# Substitutions in a minibinder against septicolysin

Target, septicolysin from Candida (possibly a single domain of it): MKLAEALNLKKNLERDAGELKSLILKCCQAQTGENPPFDPNELFEQYEEIDKLITDITIKIQRTNNEIKFAYDDNKSNEEPLRSMTQAIADIDDLERQINVTDDIIHNGIITKSYSTKKIADVSHVDVVAYDKTRKKMNERLDKLKLRIQSANWEFDLID

Starting binder, 70 residues: MRGAMDSAFRLVTHGPDTDEAQRGIDRFARAVRAARRAVGGDEEAAAEVTFHELLIELLESGLREKRRRQ

The two are predicted to dock like this:
């Protein structure tokens, strides 16, 4: 199966495990002389089976993410270094953290207080326009890398 | 299809007999192939069949792993 298909299968198995957990919890008690709709002990055996499958596919996905390599700019693949999917995901997380800080810097770099009641005026220590340009470039890089990861998930097979 | 799937899960995850587990997977795969042939233009039913097809691939992989350790 493709890496993208494995990721979707894992998501669906995790959903099924969550639904089983909810059903197990609802079936733990019944009135005297009545049975719950399902036996919670049988449902827990099904949960254990699904959990083993989630564990197995998780290990295979992680192995695949470490071993597959691709260029971040597909149009310049001959000019760019090849990086693992693990590196690509880490770079997404890094970009998202930097964008978050840059957004907060911009927000806190805008002067919003009235000067008419203040003894000392506030001044901005940051070039908001420069930070806004940096943020836009980071967002462009983030969006491109996210699209490249989606395409790479379909290009590579899950390693068995 | 539900009964064949549950049997295959149990045999692969808990069963000691890998040949019995393979037969369980083969029964499940036959049921899924029948469901694939019966799917018309129903997008939800087609997605459900796709999920079970991928699940068979995972079970086959798990059985190969179990056989390597025996």
């Amino acid at each position: 199966m493709k890496l993208a298909e494995a990721l979707n299968l894992k998501k669906n198995l995790e959903r099924d495990a969550g639904e089983l957990k909810s059903l197990i919890l609802k079936c733990c008690q019944a009135q005297t002389g009545e049975n719950p709709p399902f036996d919670p002990n049988e449902l827990f055996e099904q949960y254990e089976e699904i959990d083993k499958l989630i564990t197995d596919i998780t290990i295979k996905i992680q192995r695949t993410n470490n071993e597959i390599k691709f260029a971040y700019d597909d149009n310049k693949s001959n000019e760019e270094p090849l990086r693992s999917m693990t590196q690509a995901i880490a770079d997404i997380d890094d970009l998202e953290r930097q964008i978050n800080v840059t957004d907060d810097i911009i927000h806190n770099g805008i002067i919003t207080k009235s000067y008419s009641t203040k003894k000392i005026a506030d001044v901005s220590h940051v070039d908001v326009v420069a930070y806004d340009k940096t943020r836009k470039k980071m967002n462009e890089r983030l969006d491109k890398l996210k699209l490249r990861i989606q395409s790479a998930n379909w290009e590579f097979d899950l390693i068995d | 299809m539900r009964g064949a799937m549950d049997s295959a899960f149990r045999l692969v995850t808990h069963g000691p007999d890998t040949d019995e587990a393979q037969r369980g997977i083969d029964r499940f795969a036959r049921a899924v192939r029948a469901a694939r042939r019966a799917v018309g233009g129903d997008e939800e039913a087609a997605a459900e069949v796709t999920f079970h097809e991928l699940l068979i691939e995972l079970l086959e992989s798990g059985l190969r792993e179990k056989r390597r350790r025996q």

The site was mostly helical. The target's Leu9, Leu13, Ile50, Leu53 and Ile57 formed a hydrophobic patch, bordered by Glu5, Asn12, Arg15 and Asp16 along one stretch and by Glu45, Gln46, Glu49, Lys52, Asp56 and Lys60 along another. Its chain ends, Met1 and Asp160, lay in loops. The starting binder met this surface with helices 1 and 3.

All structures were predicted, and every binding outcome was computed from their interfaces, not measured. Each step made one or more substitutions in the template, meaning the best binder so far.

## The hydrophobic patch and its borders

Step 1 was Leu59Gln+Arg64Leu, both in helix 3. Leu59 had rested on the target's Leu53, and Arg64 had formed a salt bridge with its Asp160. Were the binder to take on this pair, the prediction ran, it would lose binding strength. The variant could not be placed reliably on the target. Giving up either a hydrophobic contact or a charge pair could have been responsible.

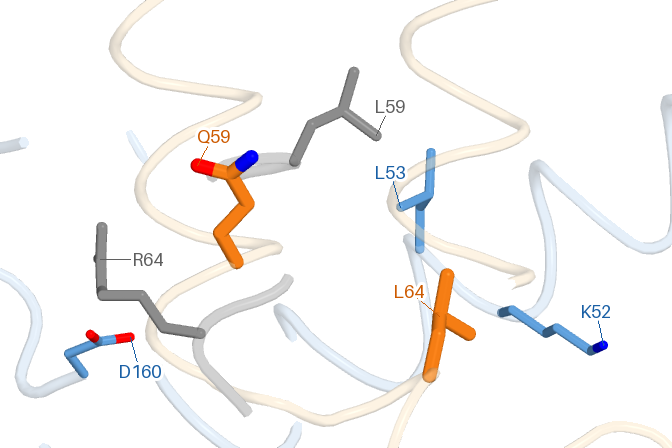
Leu59Gln+Arg64Leu overlaid on the template's pose, with old side chains gray, new ones orange, and target Lys52, Leu53 and Asp160 blue. The close-ups each come from a single predicted structure, whose polar contacts are dashed; the text counts only contacts that most of the models share.

Step 2 combined Arg10His+Leu55Trp. Arg10, in helix 1, had only grazed target Glu49, while Leu55, in helix 3, had lain against target Leu9. Once both were in the sequence, predicted affinity was lower. No dependable binding arrangement emerged. Tryptophan may have been too bulky for the patch, though its effect could not be separated from the histidine's.

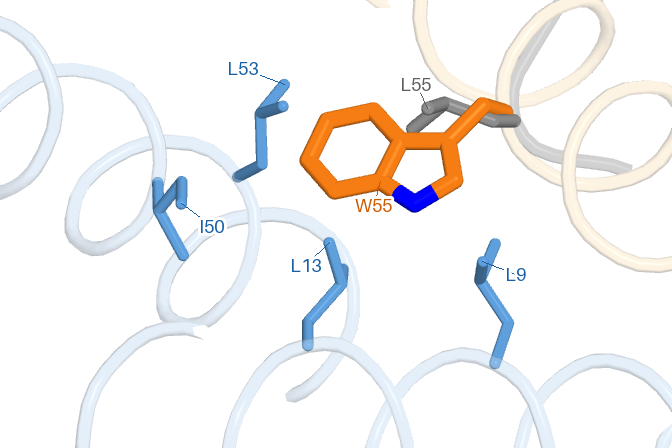
Leu55Trp overlaid on the template's pose, with target Leu9, Leu13, Ile50 and Leu53.

Step 3, Leu58Asn, changed a helix 3 residue that had nestled among the target's Leu9, Leu53 and Ile57. As for binding, the variant was modelled as looser than the template. Its position on the target was uncertain. Asparagine is close to leucine in size, so the likely cost was putting a polar amide among side chains that offered it no hydrogen bonds.

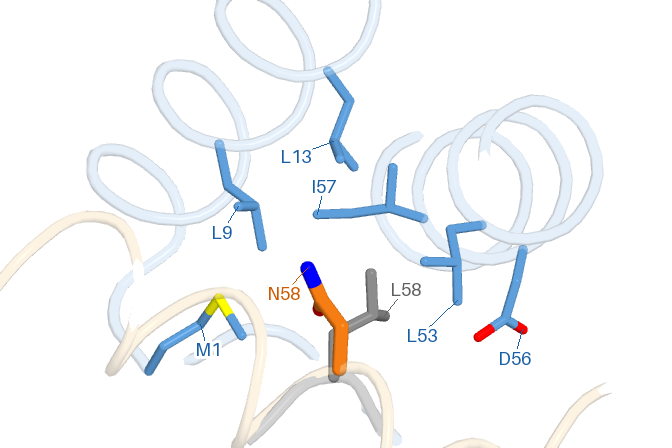
Leu58Asn overlaid on the template's pose, with target residues including Leu9, Leu53 and Ile57.

Step 4 made Thr13Leu in helix 1, where threonine had touched target Glu49 and Lys52. Were the binder to adopt it, the expected result was about the same binding, and the template was kept. Leucine touched the same residues, while binder Leu59 lost contact with target Leu53. The threonine hydroxyl was apparently dispensable.

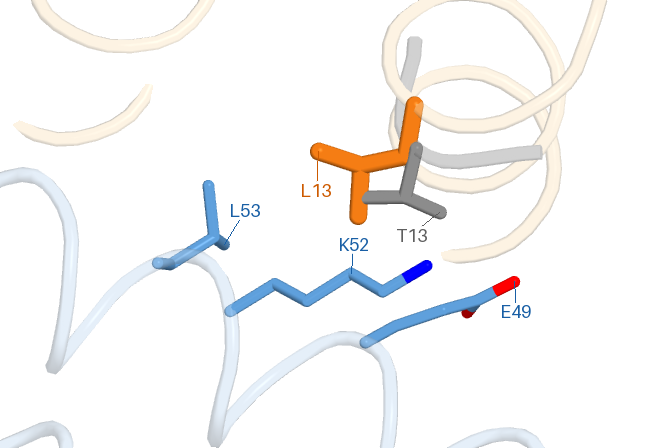
Thr13Leu beside target Glu49, Lys52 and Leu53.

Step 5 was Leu55Phe alone, at the helix 3 contact with target Leu9. With phenylalanine in the sequence, computed affinity was lower. The prediction settled on no trustworthy complex. Since the side chain remained hydrophobic, the size or flat shape of the ring was the probable difficulty.

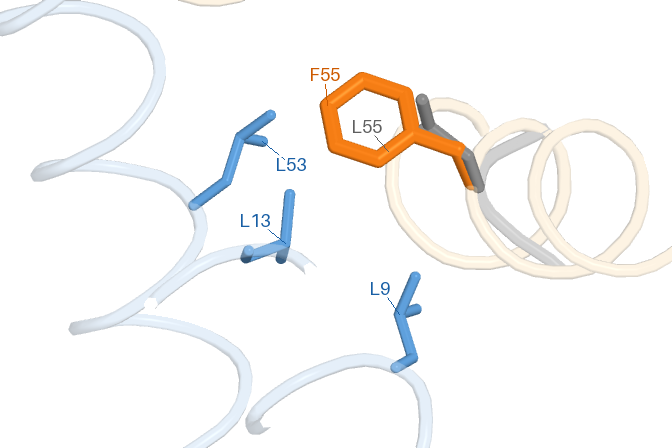
Leu55Phe overlaid on the template's pose, with target Leu9, Leu13 and Leu53.

Step 6, Thr13Arg+Leu55Tyr, replaced the threonine next to target Glu49 and Lys52 and the leucine next to target Leu9. For this pair, the prediction was looser binding than the template's. The new contacts could not be assigned with confidence. The result fitted a poor tolerance for rings at binder position 55, although the arginine may have contributed.

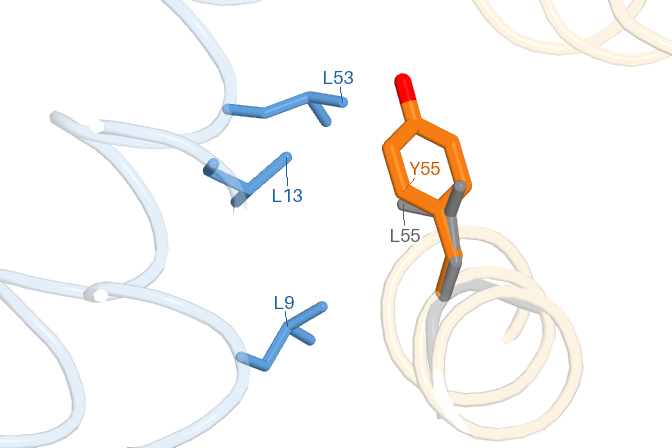
Leu55Tyr beside target Leu9, Leu13 and Leu53.

Step 7 made Phe51Tyr in helix 3, where the ring had lain across the target's Leu9, Asn12 and Leu13. Were the binder to take on tyrosine, the predicted result was improved binding, and this variant became the template. Tyr51 kept those contacts and also reached target Asp16, forming a hydrogen bond with it. Elsewhere, binder Phe9 gained contact with target Ile50, and binder Glu48 formed a salt bridge with target Arg15. Tyrosine probably suited this boundary because its ring covered the leucines while its hydroxyl met the polar rim.

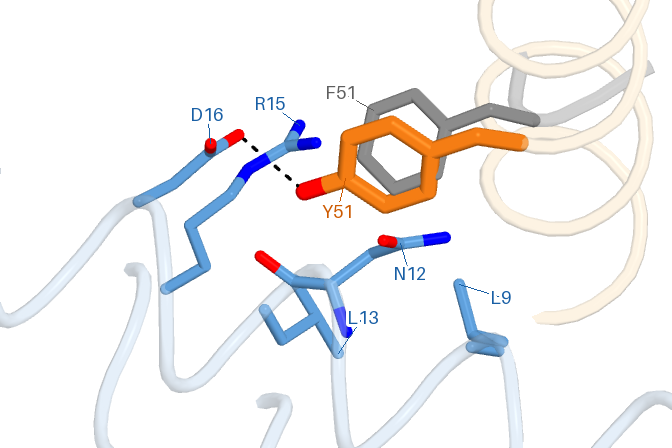
Phe51Tyr among target Leu9, Asn12, Leu13, Arg15 and Asp16.

## The target's chain ends and the helix 1 contacts

Step 8 was Glu57Arg in helix 3. The glutamate had leaned on target Met1 and hydrogen-bonded to its backbone. Once arginine was in place, predicted affinity was far lower. No reliable placement was found. A carboxylate can accept a hydrogen bond from a backbone nitrogen, whereas arginine's side chain is a donor, so the charge reversal plausibly removed an anchor.

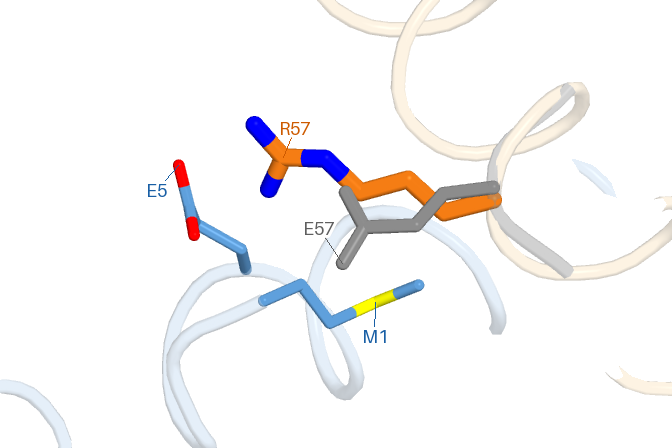
Glu57Arg overlaid on the template's pose, with target Met1 and Glu5.

Step 9, Ser61Arg, lay a turn further along helix 3, where the template's serine hydrogen-bonded to target Lys60 and Asp160. As to its hold on the target, the variant was modelled as far looser. Its contacts remained unresolved. Arginine could in principle have paired with the aspartate, but it may have been too long for the space or been repelled by the lysine.

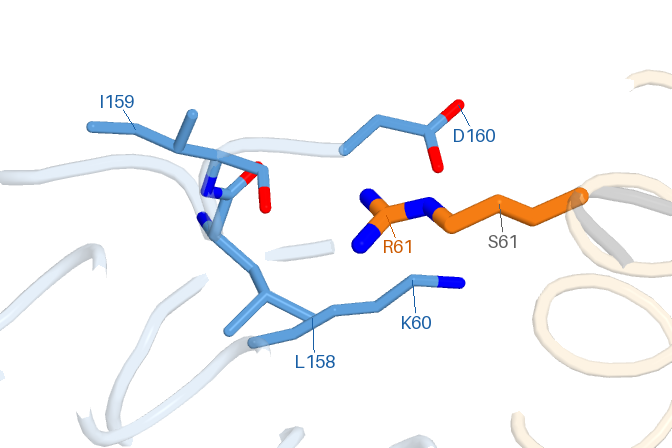
Ser61Arg overlaid on the template's pose, with target Lys60, Leu158, Ile159 and Asp160.

Step 10 made Phe9Ile in helix 1, where the ring had contacted target Ile50 and Leu53. Were the binder to carry isoleucine, the computed result was a large improvement in binding, and the substitution joined Phe51Tyr in the template. Ile9 sat against target Glu49 and Leu53. Binder Thr13 now reached that leucine too, while binder Leu55 eased away from target Leu9. The smaller side chain may have let helix 1 seat better, but these modest shifts did not explain the size of the gain.

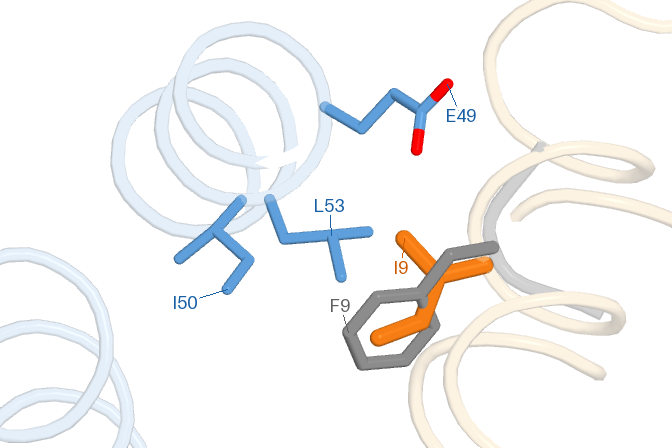
Phe9Ile beside target Glu49, Ile50 and Leu53.

Step 11, Ser61Lys, replaced the serine that bonded to target Lys60 and Asp160. Once lysine was in the sequence, expected affinity was far lower. The binder had no well-defined position. Lysine and arginine had now fared alike, suggesting that a long, positive side chain could not stand in for the compact hydroxyl, though length and charge were not tested separately.

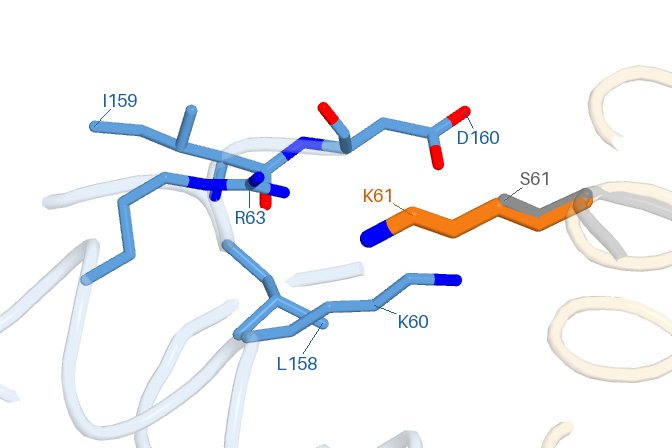
Ser61Lys overlaid on the template's pose, with target residues including Lys60, Arg63 and Asp160.

Step 12 was Thr13Lys, at a threonine that now touched target Lys52 and Leu53. Regarding this substitution, the prediction was looser binding than the template's. Lysine retained only the leucine contact. Binder Arg10 also came away from target Glu49, and binder Leu59 from target Leu53. Repulsion from target Lys52 was a reasonable inference, consistent with the tolerated leucine and with the arginine-containing pair of step 6.

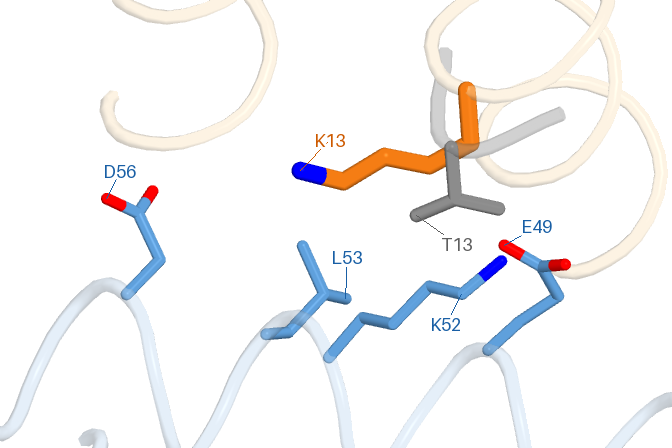
Thr13Lys beside target Glu49, Lys52, Leu53 and Asp56.

## The start of helix 1

Step 13 made Arg2Tyr, at a residue that had no persistent contact with the target. Were the binder to take it on, the modelled result was essentially no change in binding, so the template stayed. Tyrosine found no steady partner either, probably because the position lay outside the interface.

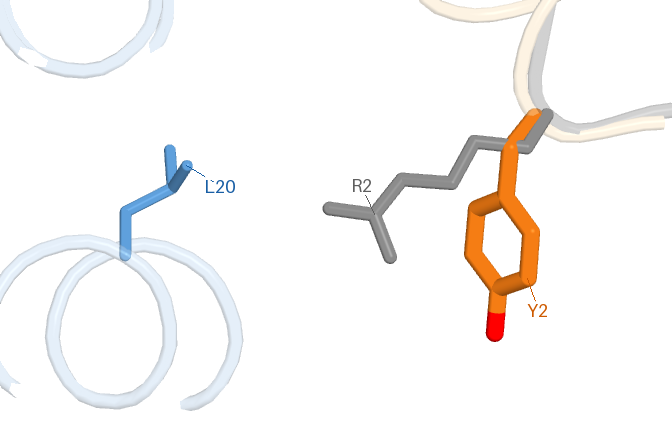
Arg2Tyr shown with target Leu20.

Step 14, Arg2Gly, removed the same unengaged side chain altogether. Once glycine was in the sequence, predicted affinity was about unchanged, and the template again kept its arginine. Glycine made no lasting contact. Neither size nor charge seemed to matter much here.

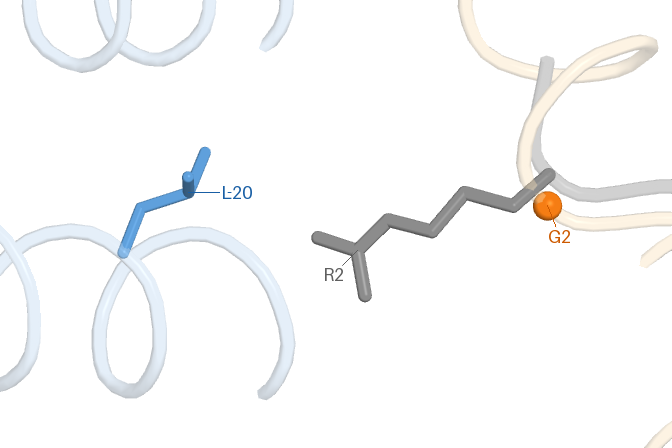
Arg2Gly shown with target Leu20.

## Along helix 3 and the far end of helix 1

Step 15 was Arg64Tyr, at the helix 3 salt bridge to target Asp160. As for this variant, it was predicted to bind far more loosely than the template. No convincing complex was obtained. Neutral tyrosine could not preserve the charge pair, which was the likely cause and may also have applied to leucine in step 1.

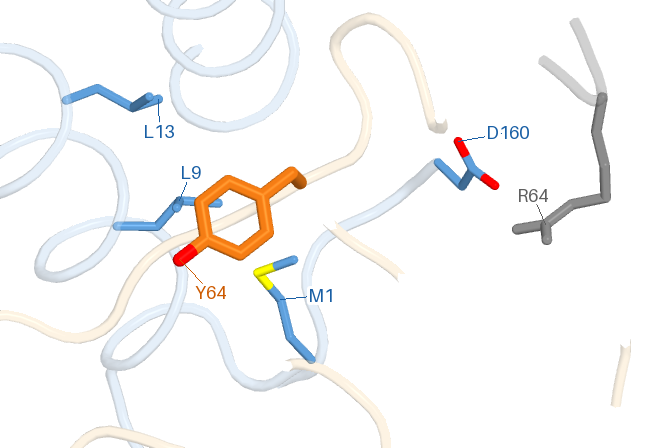
Arg64Tyr overlaid on the template's pose, with target Met1, Leu9, Leu13 and Asp160.

Step 16 combined His14Gln+Leu54Phe. His14, in helix 1, had touched target Glu49 and Lys52 and hydrogen-bonded to the lysine. Leu54, in helix 3, had fitted against target Met1, Glu5 and Leu9. Were the binder to adopt both, the expected result was a large loss of binding. The new side chains could not be located reliably. Phenylalanine may have crowded the start of the target chain, or glutamine may have missed the hydrogen bond; neither was tried alone.

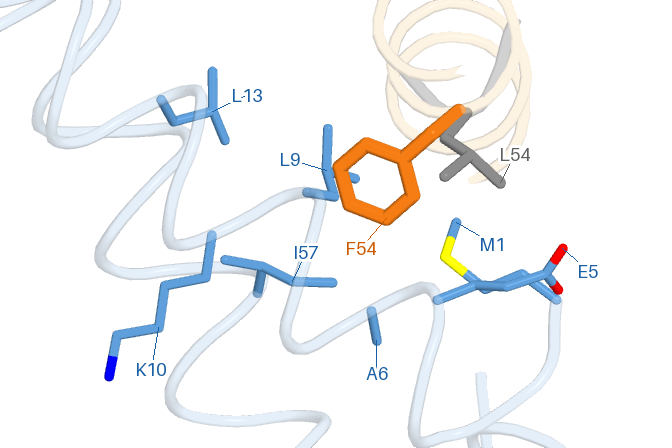
Leu54Phe overlaid on the template's pose, with target residues including Met1, Glu5, Ala6 and Leu9.

Step 17 made Leu55Arg, where the template's leucine now only brushed target Leu9, Leu13 and Leu53. With arginine in the sequence, computed affinity was far lower. Arg55 formed a hydrogen bond with target Asn12 and a salt bridge with target Asp16. However, binder Tyr51 lost its packing against target Leu13 and Asp16, and binder Glu48 lost its bridge to target Arg15. The arginine apparently competed with Tyr51 for the same rim, gaining polar contacts at the expense of more valuable ones. Like the aromatic replacements, it may have been too large for this position.

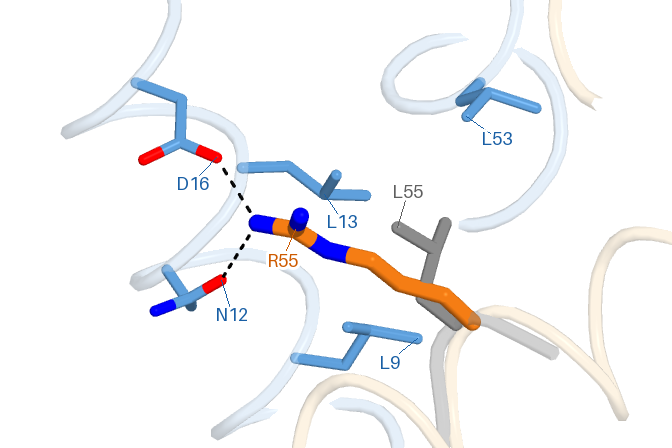
Leu55Arg among target Leu9, Asn12, Leu13, Asp16 and Leu53.

Step 18 was His14Asn+Gly62Leu. His14 had lain against target Glu49 and bonded to target Lys52, while Gly62, in helix 3, had no regular partner. For this pair, the prediction was tighter binding, and both substitutions entered the template. Asn14 hydrogen-bonded to both the glutamate and the lysine, and Leu62 rested on target Asp56. Target Lys60 gained a contact with binder Leu58 and a salt bridge with binder Glu65. A short amide that both donates and accepts hydrogen bonds plausibly suited the oppositely charged target residues, while leucine may have added surface and steadied the helix. Neither substitution could be credited alone.

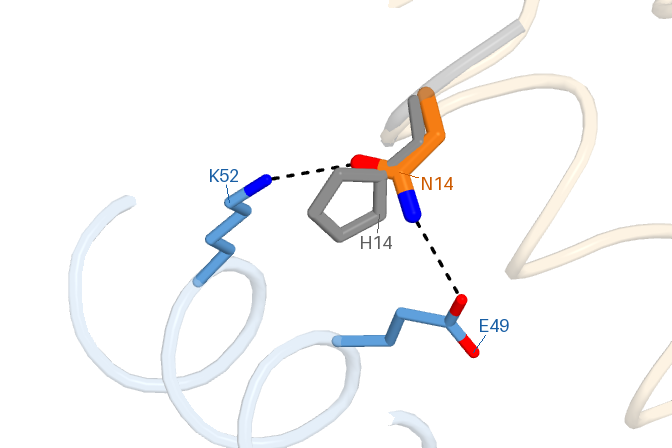
His14Asn beside target Glu49 and Lys52.

## The whole interface

The best design overall carried Phe9Ile+His14Asn+Phe51Tyr+Gly62Leu. Its interface was modelled with confidence, and its predicted binding was far better than that of the starting binder.

Final binder: MRGAMDSAIRLVTNGPDTDEAQRGIDRFARAVRAARRAVGGDEEAAAEVTYHELLIELLESLLREKRRRQ

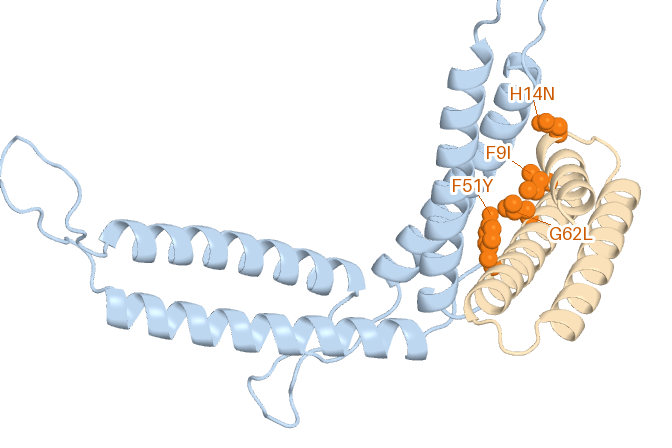
The final complex, with the target pale blue, the binder pale orange, and side chains that differ from the start as orange spheres.

The predictions favored medium-sized aliphatic side chains over the target's hydrophobic patch: isoleucine at binder position 9 and leucine at 55 and 58. The binder's Leu54 and Leu59 also covered the patch, although they were changed only in paired substitutions. At binder position 51, where the patch met target Asp16, tyrosine was preferred to phenylalanine.

Around that core, the predictions favored matched polar groups: binder Glu57 for the backbone of target Met1, and the small Ser61 and positive Arg64 for target Asp160. Binder Asn14 and Leu62 were favored as a pair. Further salt bridges joined binder Arg10 to target Glu45 and Glu49, binder Glu48 to target Arg15, and binder Glu65 to target Lys60, though their individual worth was not isolated. Binder position 13 accepted threonine or leucine, and position 2 was indifferent to the residues tried.

The predictions disfavored aromatic rings or arginine at binder position 55, a polar amide at 58, long positive side chains at 13, 57 or 61, and loss of the arginine at 64. They favored new contacts at the rim when the existing core packing and polar anchors stayed in place.